The site on this DUF6916 domain-containing protein from Pseudomonadaceae posed a problem of mixed chemistry. Its strands and loops placed hydrophobic side chains among amides and charges of both signs, so an antibody Fv had to cover nonpolar surface without stranding polar groups.

Target sequence: MLNLISAEHFLQLQGQVCEFAADTGETLLLRVDSVNLKPNARMPSASAETRVPFSVGLTAMQPTRFMDGSCTVELPQLGRVSQLMVLREAALDRDPTQHYFQILFN

Starting Fv: VH: EVQLVESGGGLVQPGGSLRLSCAASGFTISKVLMHWVRQAPGKGLEWVAGINPGADFTYYADSVKGRFTISADTSKNTAYLQMNSLRAEDTAVYYCARHESEGKIPLAYWGQGTLVTVSS VL: DIQMTQSPSSLSASVGDRVTITCRASQFIYEILLAWYQQKPGKAPKLLIYGASTLQSGVPSRFSGSGSGTDFTLTISSLQPEDFATYYCQQLKSPPYTFGQGTKVEIK

The two are predicted to dock like this:
């Protein structure tokens, strides 16, 4: 199921605030801000038929103590998809008052 | 303090082009979402386009998609709206606006607006 | 696209009246994603309320907001002369980040 997810599923959601239901019961409201293709991150043995690796950048709409965990979200065409690993990341040079997350797809 | 100043409006014929500028001061545009909102004479507010310069992506209302391009030049701290193939219904005051730095506070800061008139 | 429908389109009221304006979304909106604006003729809009119910800094306490889901309300508890304006709601859930059509408040 997770191998059916492509960058296009998240590109359709850019700018949209989505509900991520954490397995812990917490609900996260995250805006899909970026979708970054990473073709150079392919495994050396990967065939041309495998998914191009990509990452999804997410911004929280509210402060949260959530750091990382498995979440469920509604995706276009695929419906509810679970077991997405949502990982907290540093703000870096972004607005430090906001909380940022990412999902990595290899 | 925080200021947004629009420029580049004017009279243009149908089918023509204009580029609007939104010069920002008091903050760095790479850290916020920037938006263009327009208002036709006697009408309500219409969201037109947005850019997240930090995440390098853009989004548009259907009424302008394919004709308008939003962009940003972070070295000049300025956002732009390139408007091509203009139509009479694009006649409006165009405002630029930004979200507050906390992301959940919507368009807290607005420019004064610049008038675009599309007429033969 | 999410449509935002305001009611009424216009109203007349006297100074001191309680004024209520409603905004209905065509789909569910978490309240954190709803905002209200005031616009006076010839001026840019001014943010009044964000997160459905939180007053922006500098906004008088006679303004309040409430609601959730698809139905949201802006209330002016005691209308003042400076409150003549057009009021707009906006959803911030998904692009296009649509506004309501506006509610014009006029003095009786």
């Amino acid at each position: 199921m997770l191998n059916l997810i492509s960058a296009e599923h998240f590109l359709q959601l850019q700018g949209q605030v989505c509900e991520f239901a954490a397995d812990t019961g917490e609900t996260l409201l995250l805006r899909v801000d970026s979708v970054n293709l990473k073709p150079n991150a392919r495994m050396p043995s990967a065939s041309a038929e495998t998914r191009v690796p990509f990452s999804v950048g997410l911004t929280a709409m509210q402060p949260t103590r959530f750091m990382d965990g498995s979440c469920t979200v509604e995706l276009p065409q695929l419906g509810r998809v679970s077991q997405l690993m949502v990982l907290r990341e540093a703000a870096l040079d972004r607005d430090p008052t906001q909380h940022y997350f990412q999902i990595l797809f290899n | 303090e925080v200021q947004l100043v629009e420029s580049g409006g004017g009279l243009v014929q149908p089918g023509g082009s204009l580029r609007l500028s939104c010069a920002a001061s008091g903050f760095t545009i790479s850290k916020v979402l920037m938006h263009w909102v327009r208002q036709a004479p006697g009408k309500g507010l219409e969201w037109v386009a947005g850019i997240n310069p930090g995440a390098d992506f853009t989004y548009y209302a259907d009424s302008v998609k394919g004709r308008f391009t939003i962009s940003a030049d972070t070295s000049k701290n300025t956002a732009y709206l390139q408007m091509n193939s203009l139509r009479a219904e694009d006649t409006a005051v165009y405002y630029c606006a930004r979200h507050e730095s906390e992301g959940k506070i919507p368009l807290a800061y607005w420019g004064q607006g610049t008038l675009v008139t599309v007429s033969s | 696209d999410i449509q935002m429908t305001q009611s009424p389109s216009s109203l007349s009221a006297s100074v001191g009246d309680r004024v209520t304006i409603t905004c209905r979304a065509s789909q569910f909106i978490y309240e954190i994603l709803l905002a209200w604006y005031q616009q006076k003729p010839g001026k840019a809009p001014k943010l009044l309320i964000y997160g459905a119910s939180t007053l922006q800094s500098g906004v008088p306490s006679r303004f309040s907001g409430s609601g959730s889901g698809t139905d949201f309300t802006l209330t002016i508890s005691s209308l003042q002369p400076e409150d003549f304006a057009t009021y707009y709601c906006q959803q911030l859930k998904s692009p296009p980040y649509t506004f309501g059509q506006g509610t014009k408040v006029e003095i009786k």

Residues are numbered sequentially along each chain. Every structure and binding outcome here was predicted by computer, not measured. Each mutant carried two swaps and was compared with the parent, the best design up to that point.

## Heavy-chain 31 and 102

The first mutant changed heavy-chain lysine 31 to tyrosine and glutamate 102 to aspartate. Lys31 had grazed target Asp93 and Asp95, and Glu102 the loop around Gln98. Predicted affinity was essentially unchanged, and the parent stayed. Tyr31 packed against target Asp93 and Arg94 without evident benefit, while Asp102 remained peripheral.

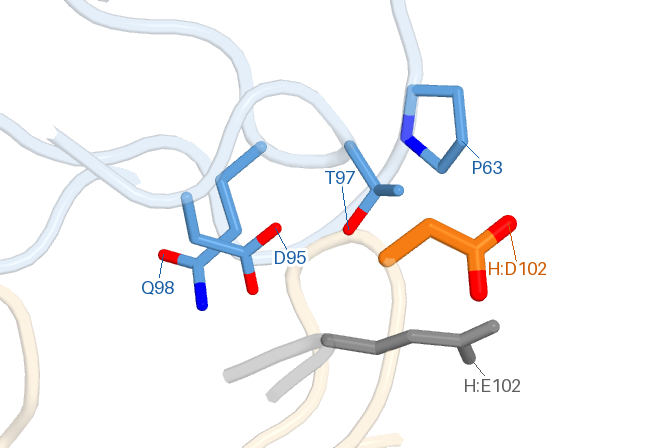
Heavy-chain glutamate 102 to aspartate near target Asp95, Thr97 and Gln98, with the old side chain gray, the new orange and the target blue. In every panel, a dashed line is a polar contact in that particular model; the text follows the consensus of the predictions, so the two can differ.

## Heavy-chain 31, light-chain 95

Heavy-chain lysine 31 to glutamate was paired with light-chain proline 95 to serine, whose original ring lay against target Gly15. The calculation strongly disfavored this mutant and gave no reliable binding geometry. Glutamate may have repelled the nearby target aspartates, or serine loosened a loop that proline had stiffened.

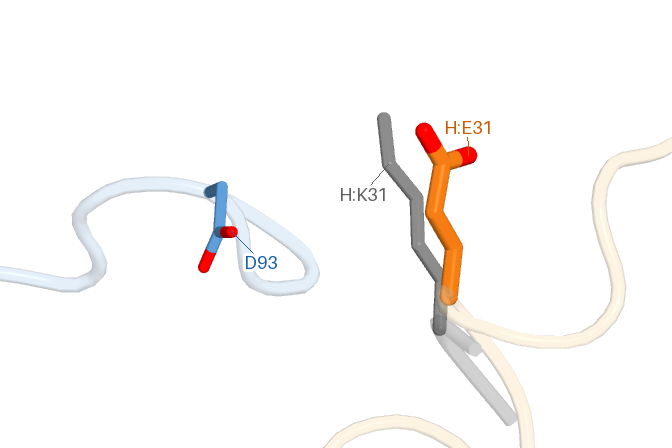
Heavy-chain lysine 31 to glutamate near target Asp93, overlaid on the parent's pose.

## Light-chain 30 and 97

Light-chain tyrosine 30 went to glycine and tyrosine 97 to histidine. Tyr30 had hydrogen-bonded to target Glu19 and covered Leu29; Tyr97 had bonded to the Gly15 backbone. The mutant was a far poorer predicted binder, with no dependable placement. Glycine offered no side chain for packing, and histidine probably fell short of Gly15.

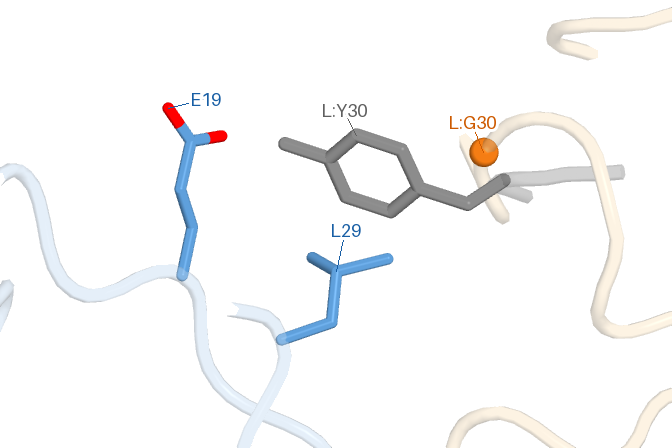
Light-chain tyrosine 30 to glycine near target Glu19 and Leu29, overlaid on the parent's pose.

## Heavy-chain 99 and 102

Heavy-chain histidine 99 to glutamate accompanied glutamate 102 to aspartate. His99 had only brushed target Arg31, and Glu102 the Asp95 loop. The pair was computed to be favorable, and this mutant became the parent. Glu99 formed a salt bridge with Arg31, and Asp102 a backbone hydrogen bond with Asp95. The new charge pairing was the likelier cause, since Asp102 had brought no evident gain alongside Tyr31.

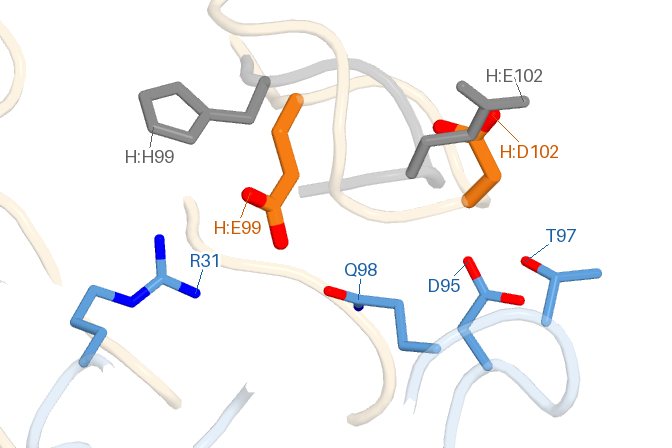
Heavy-chain histidine 99 to glutamate and glutamate 102 to aspartate, with target Arg31, Asp95 and Gln98.

## Heavy-chain 57 and 103

Heavy-chain phenylalanine 57, resting on target Gln14, Asp33 and Ser34, went to leucine, and glycine 103, near Asp95 and Gln98, went to glutamate. These swaps were expected to reduce affinity. Leu57 kept the same neighbors and Glu103 skimmed Gln98, so the contacts explained little; lost aromatic surface or glycine flexibility may have mattered.

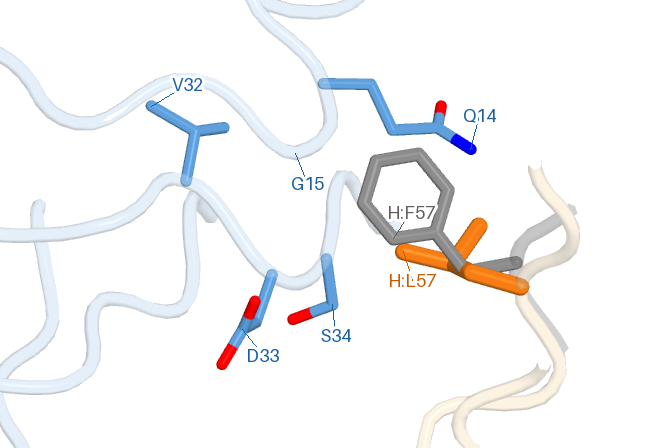
Heavy-chain phenylalanine 57 to leucine beside target Gln14, Asp33 and Ser34.

## Heavy-chain 101, light-chain 97

This mutant combined heavy-chain serine 101 to aspartate with light-chain tyrosine 97 to arginine. Ser101 had bordered target Asp95, and Tyr97 had bonded to Gly15. The combination was computed to be highly unfavorable, leaving the complex ill-defined. Both swaps risked like-charge repulsion, aspartate with target Asp95 and arginine with target Arg31.

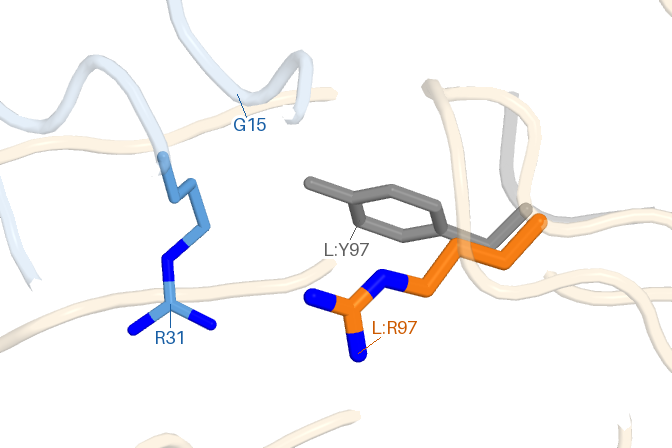
Light-chain tyrosine 97 to arginine near target Gly15 and Arg31.

## Heavy-chain 57 and 102

Heavy-chain phenylalanine 57 to leucine, at the Gln14 and Asp33 contact, came with aspartate 102 to asparagine, at the bond to target Asp95. The calculation disfavored the pair. Asn102 found hydrogen bonds to target Arg31 and Tyr100, but Leu57 lost Asp33. Two setbacks sharing leucine suggested that the broader, flat ring suited this surface.

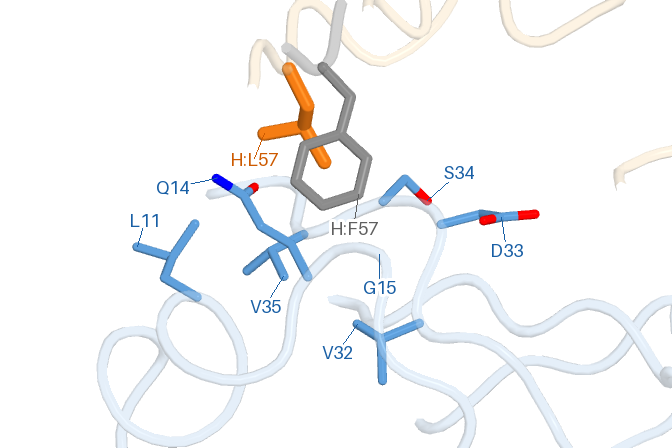
Heavy-chain phenylalanine 57 to leucine among target Gln14, Gly15, Asp33 and Ser34.

## Heavy-chain 57, light-chain 92

Heavy-chain phenylalanine 57 to aspartate was joined by light-chain leucine 92 to glutamate. Phe57 had covered target Gln14, Asp33 and Ser34, whereas Leu92 scarcely reached Val17. A poorer predicted binder resulted. Asp57 made only glancing contact, and light-chain Leu33 lost target Met61. Both new carboxylates seemed ill matched, one facing an acid and the other a hydrophobic residue.

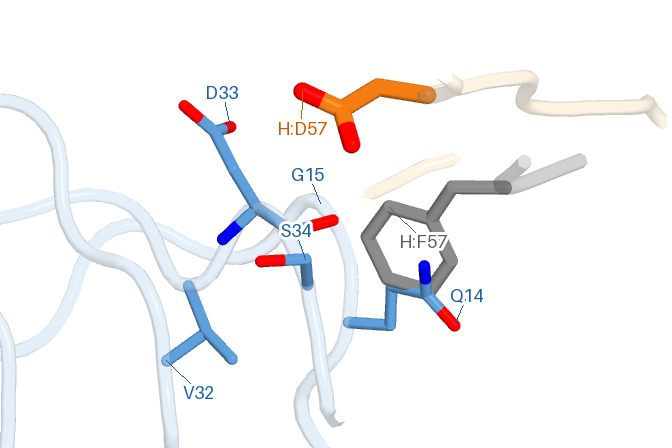
Heavy-chain phenylalanine 57 to aspartate near target Gln14, Asp33 and Ser34.

## Heavy-chain 104, light-chain 30

Heavy-chain lysine 104, at the edge of target Met61, went to arginine, and light-chain tyrosine 30, on Glu19 and Leu29, went to valine. Affinity was expected to fall sharply. Arg104 packed along target Met61, Gln62 and Pro63, but Val30 lost Glu19 and hardly reached Leu29. Heavy-chain Phe57 also left target Asp33, and light-chain Leu33 left Met61, suggesting a wider disturbance.

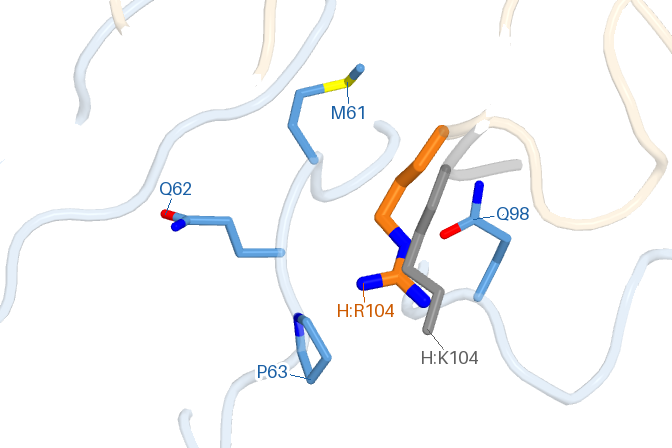
Heavy-chain lysine 104 to arginine beside target Met61, Gln62 and Pro63.

## Heavy-chain 31 and 101

Heavy-chain lysine 31 went to arginine and serine 101 to asparagine. In this parent Lys31 lay on target Asp93 and Arg94, with Ser101 loosely beside Gln98. The calculation was indifferent, and neither swap was kept. Arg31 bonded to the Asp93 backbone and Asn101 packed on Gln98, but such polar contacts may only have replaced those with water.

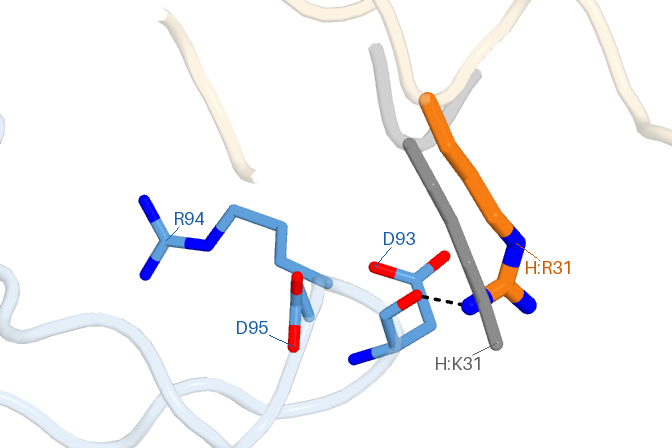
Heavy-chain lysine 31 to arginine beside target Asp93, Arg94 and Asp95.

## Heavy-chain 55, light-chain 95

Heavy-chain alanine 55 to glycine and light-chain proline 95 to asparagine altered residues touching target Ser34 and Gly15, respectively. The mutant was heavily disfavored by the calculation and could not be placed convincingly. Both swaps removed nonpolar surface and freed the backbone, plausibly loosening their loops.

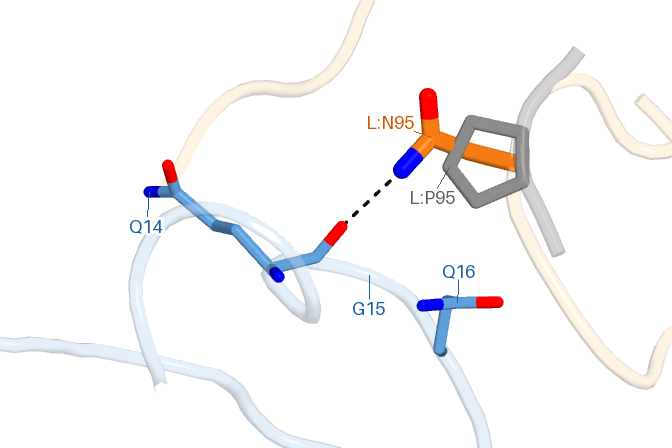
Light-chain proline 95 to asparagine near target Gln14, Gly15 and Gln16.

## Light-chain 33 and 94

Light-chain leucine 33, against target Val17 and Met61, went to phenylalanine, and serine 94, against Gln16, went to glutamine. Predicted binding was much poorer, and no trustworthy arrangement emerged. Both replacements were larger and may have crowded the target strand.

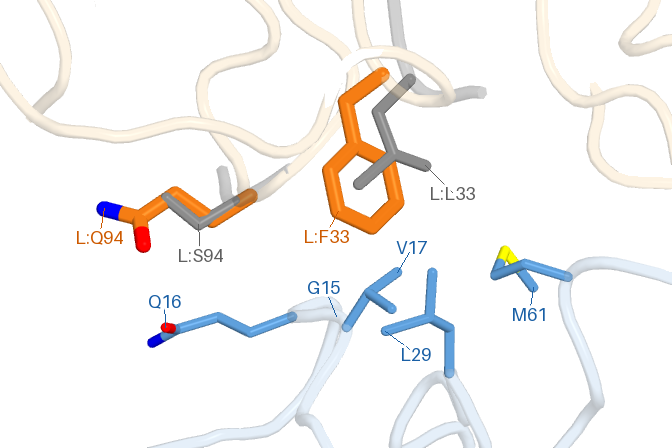
Light-chain leucine 33 to phenylalanine and serine 94 to glutamine, with target Gln16, Val17 and Met61.

## Heavy-chain 102 and 104

Heavy-chain aspartate 102 to histidine and lysine 104 to isoleucine replaced residues that had bonded to target Asp95 and grazed Met61, respectively. The swaps were computed to be roughly neutral, so the parent stood. Both new residues made only faint contact, implying that the Asp95 bond was dispensable.

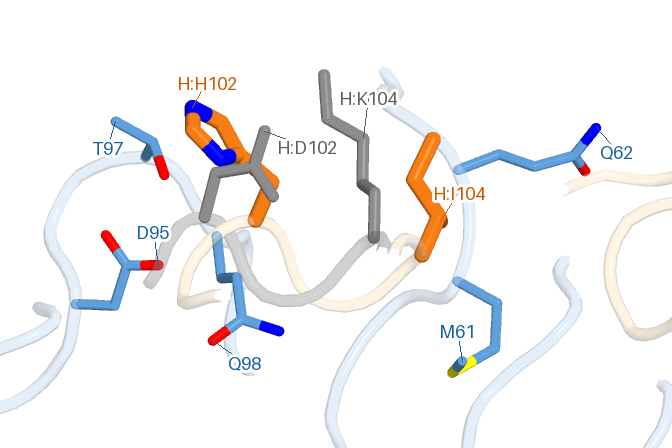
Heavy-chain aspartate 102 to histidine and lysine 104 to isoleucine, with target Met61, Asp95 and Gln98.

## Heavy-chain 102, light-chain 97

Heavy-chain aspartate 102 to glutamate came with light-chain tyrosine 97 to asparagine; the old residues had bonded to target Asp95 and Gly15. The mutant was expected to bind less tightly. Glu102 reached target Gln98 and Tyr100, but Asn97 made no lasting contact. Given the tolerance at 102, the missing Gly15 bond was the likelier cost.

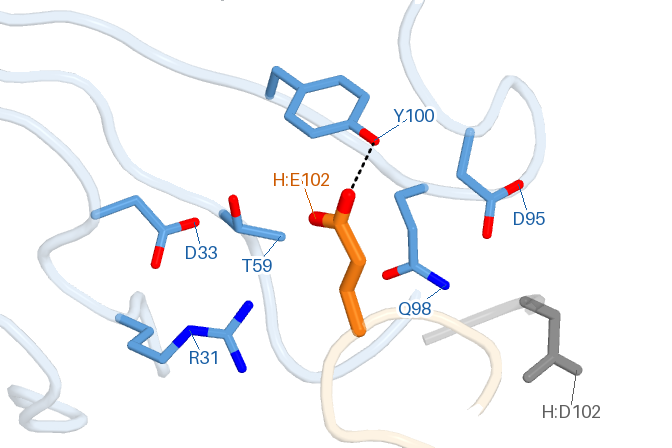
Heavy-chain aspartate 102 to glutamate near target Asp95, Gln98 and Tyr100, with the parent overlaid on the new pose.

## Heavy-chain 101, light-chain 93

Heavy-chain serine 101, bordering the target's Asp95 loop, went to alanine, and light-chain lysine 93, paired backbone to backbone with target Val17, went to isoleucine. This was computed to be unfavorable. The Val17 bond survived and Ala101 remained marginal, leaving the decline unexplained.

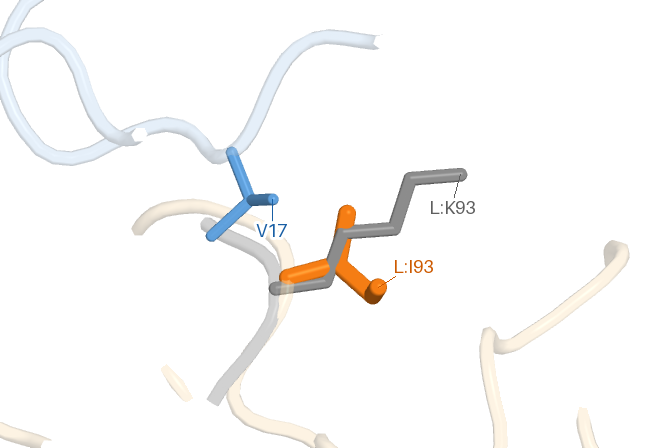
Light-chain lysine 93 to isoleucine beside target Val17.

## Light-chain 30 and 94

Light-chain tyrosine 30 went to histidine and serine 94 to alanine. Tyr30 had engaged target Glu19 and Leu29, and Ser94 had touched Gln16. The calculation favored this mutant, which became the parent. His30 kept Leu29 without the Glu19 bond, Ala94 kept Gln16, and light-chain Leu33 lost target Met61. No new contact explained the gain; perhaps a compact ring sufficed at 30 while alanine avoided burying a hydroxyl.

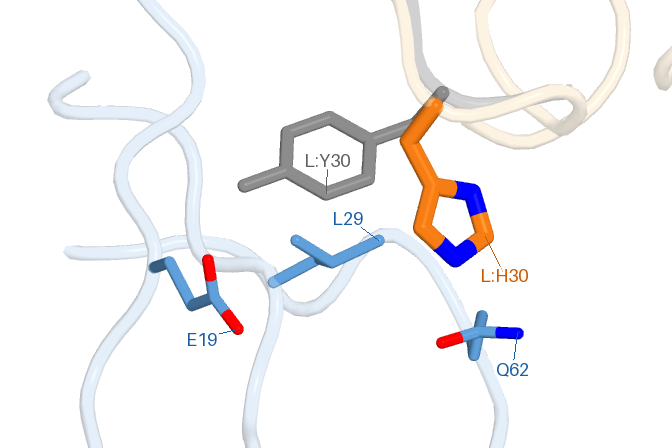
Light-chain tyrosine 30 to histidine near target Glu19, Leu29 and Gln62.

## Heavy-chain 101, light-chain 95

Heavy-chain serine 101, just reaching target Asp95 and Gln98, went to valine, and light-chain proline 95, on Gly15, went to methionine. The result was a markedly poorer predicted binder. Val101 packed on Gln98 and Met95 bonded backbone to backbone with Gly15, but light-chain Tyr97 and heavy-chain Tyr59 both lost Gly15. Proline had probably organized this cluster.

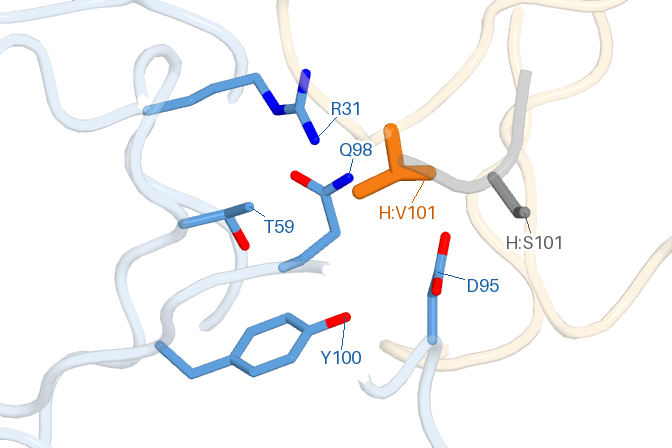
Heavy-chain serine 101 to valine near target Arg31, Asp95 and Gln98.

## Heavy-chain 54 and 101

Heavy-chain glycine 54 to alanine accompanied serine 101 to valine. Gly54 had no persistent target contact, and Ser101 only slight ones. The swaps were expected to reduce affinity and were not kept. Ala54 stayed clear of the target, while Val101 pressed on Asp95, possibly shielding its charge from water.

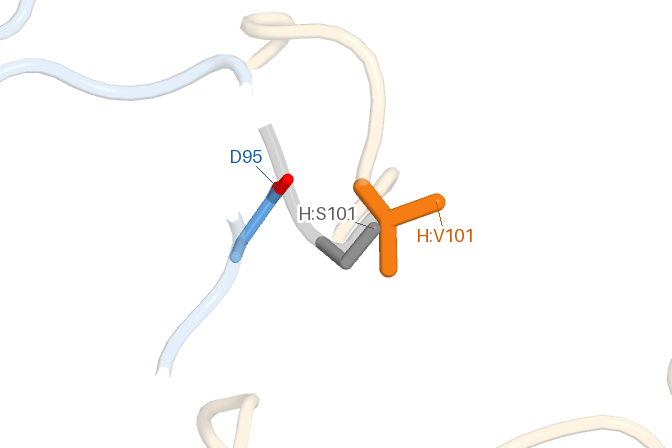
Heavy-chain serine 101 to valine beside target Asp95.

## The resulting design

The best design carried heavy-chain Glu99 and Asp102 with light-chain His30 and Ala94. It was a far better predicted binder than the starting Fv, although its modelled interface was only moderately certain.

Final Fv: VH: EVQLVESGGGLVQPGGSLRLSCAASGFTISKVLMHWVRQAPGKGLEWVAGINPGADFTYYADSVKGRFTISADTSKNTAYLQMNSLRAEDTAVYYCAREESDGKIPLAYWGQGTLVTVSS VL: DIQMTQSPSSLSASVGDRVTITCRASQFIHEILLAWYQQKPGKAPKLLIYGASTLQSGVPSRFSGSGSGTDFTLTISSLQPEDFATYYCQQLKAPPYTFGQGTKVEIK

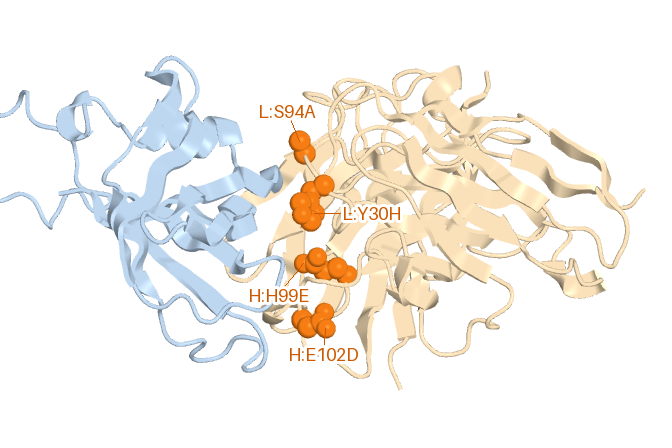
The final complex, with the target pale blue, the binder pale orange and the changed side chains as orange spheres.

The predictions favored an acid at heavy-chain 99 opposite target Arg31, and close recognition of the strand from Gly15 to Val17. There, light-chain Pro95 and heavy-chain Tyr59 packed on Gly15, light-chain Tyr97 bonded to its backbone, a small light-chain residue 94 faced Gln16, and light-chain Lys93 paired with the Val17 backbone. Flanking this core, the preferred residues were heavy-chain Phe57 on target Gln14, a ring at light-chain 30 on Leu29, and aliphatic light-chain Ile32 and Leu33 on Met61 and Val17, respectively.

Because swaps came in pairs, these assignments remained inferences. Heavy-chain 31, 102 and 104 tolerated some variation, and added contacts there brought no dependable gain. The calculations argued against replacing light-chain Pro95 or Tyr97, removing the rings at heavy-chain 57 or light-chain 30, adding bulk against Gln16 and Val17, and introducing acids at heavy-chain 31, 57 or 101, beside the target's aspartates.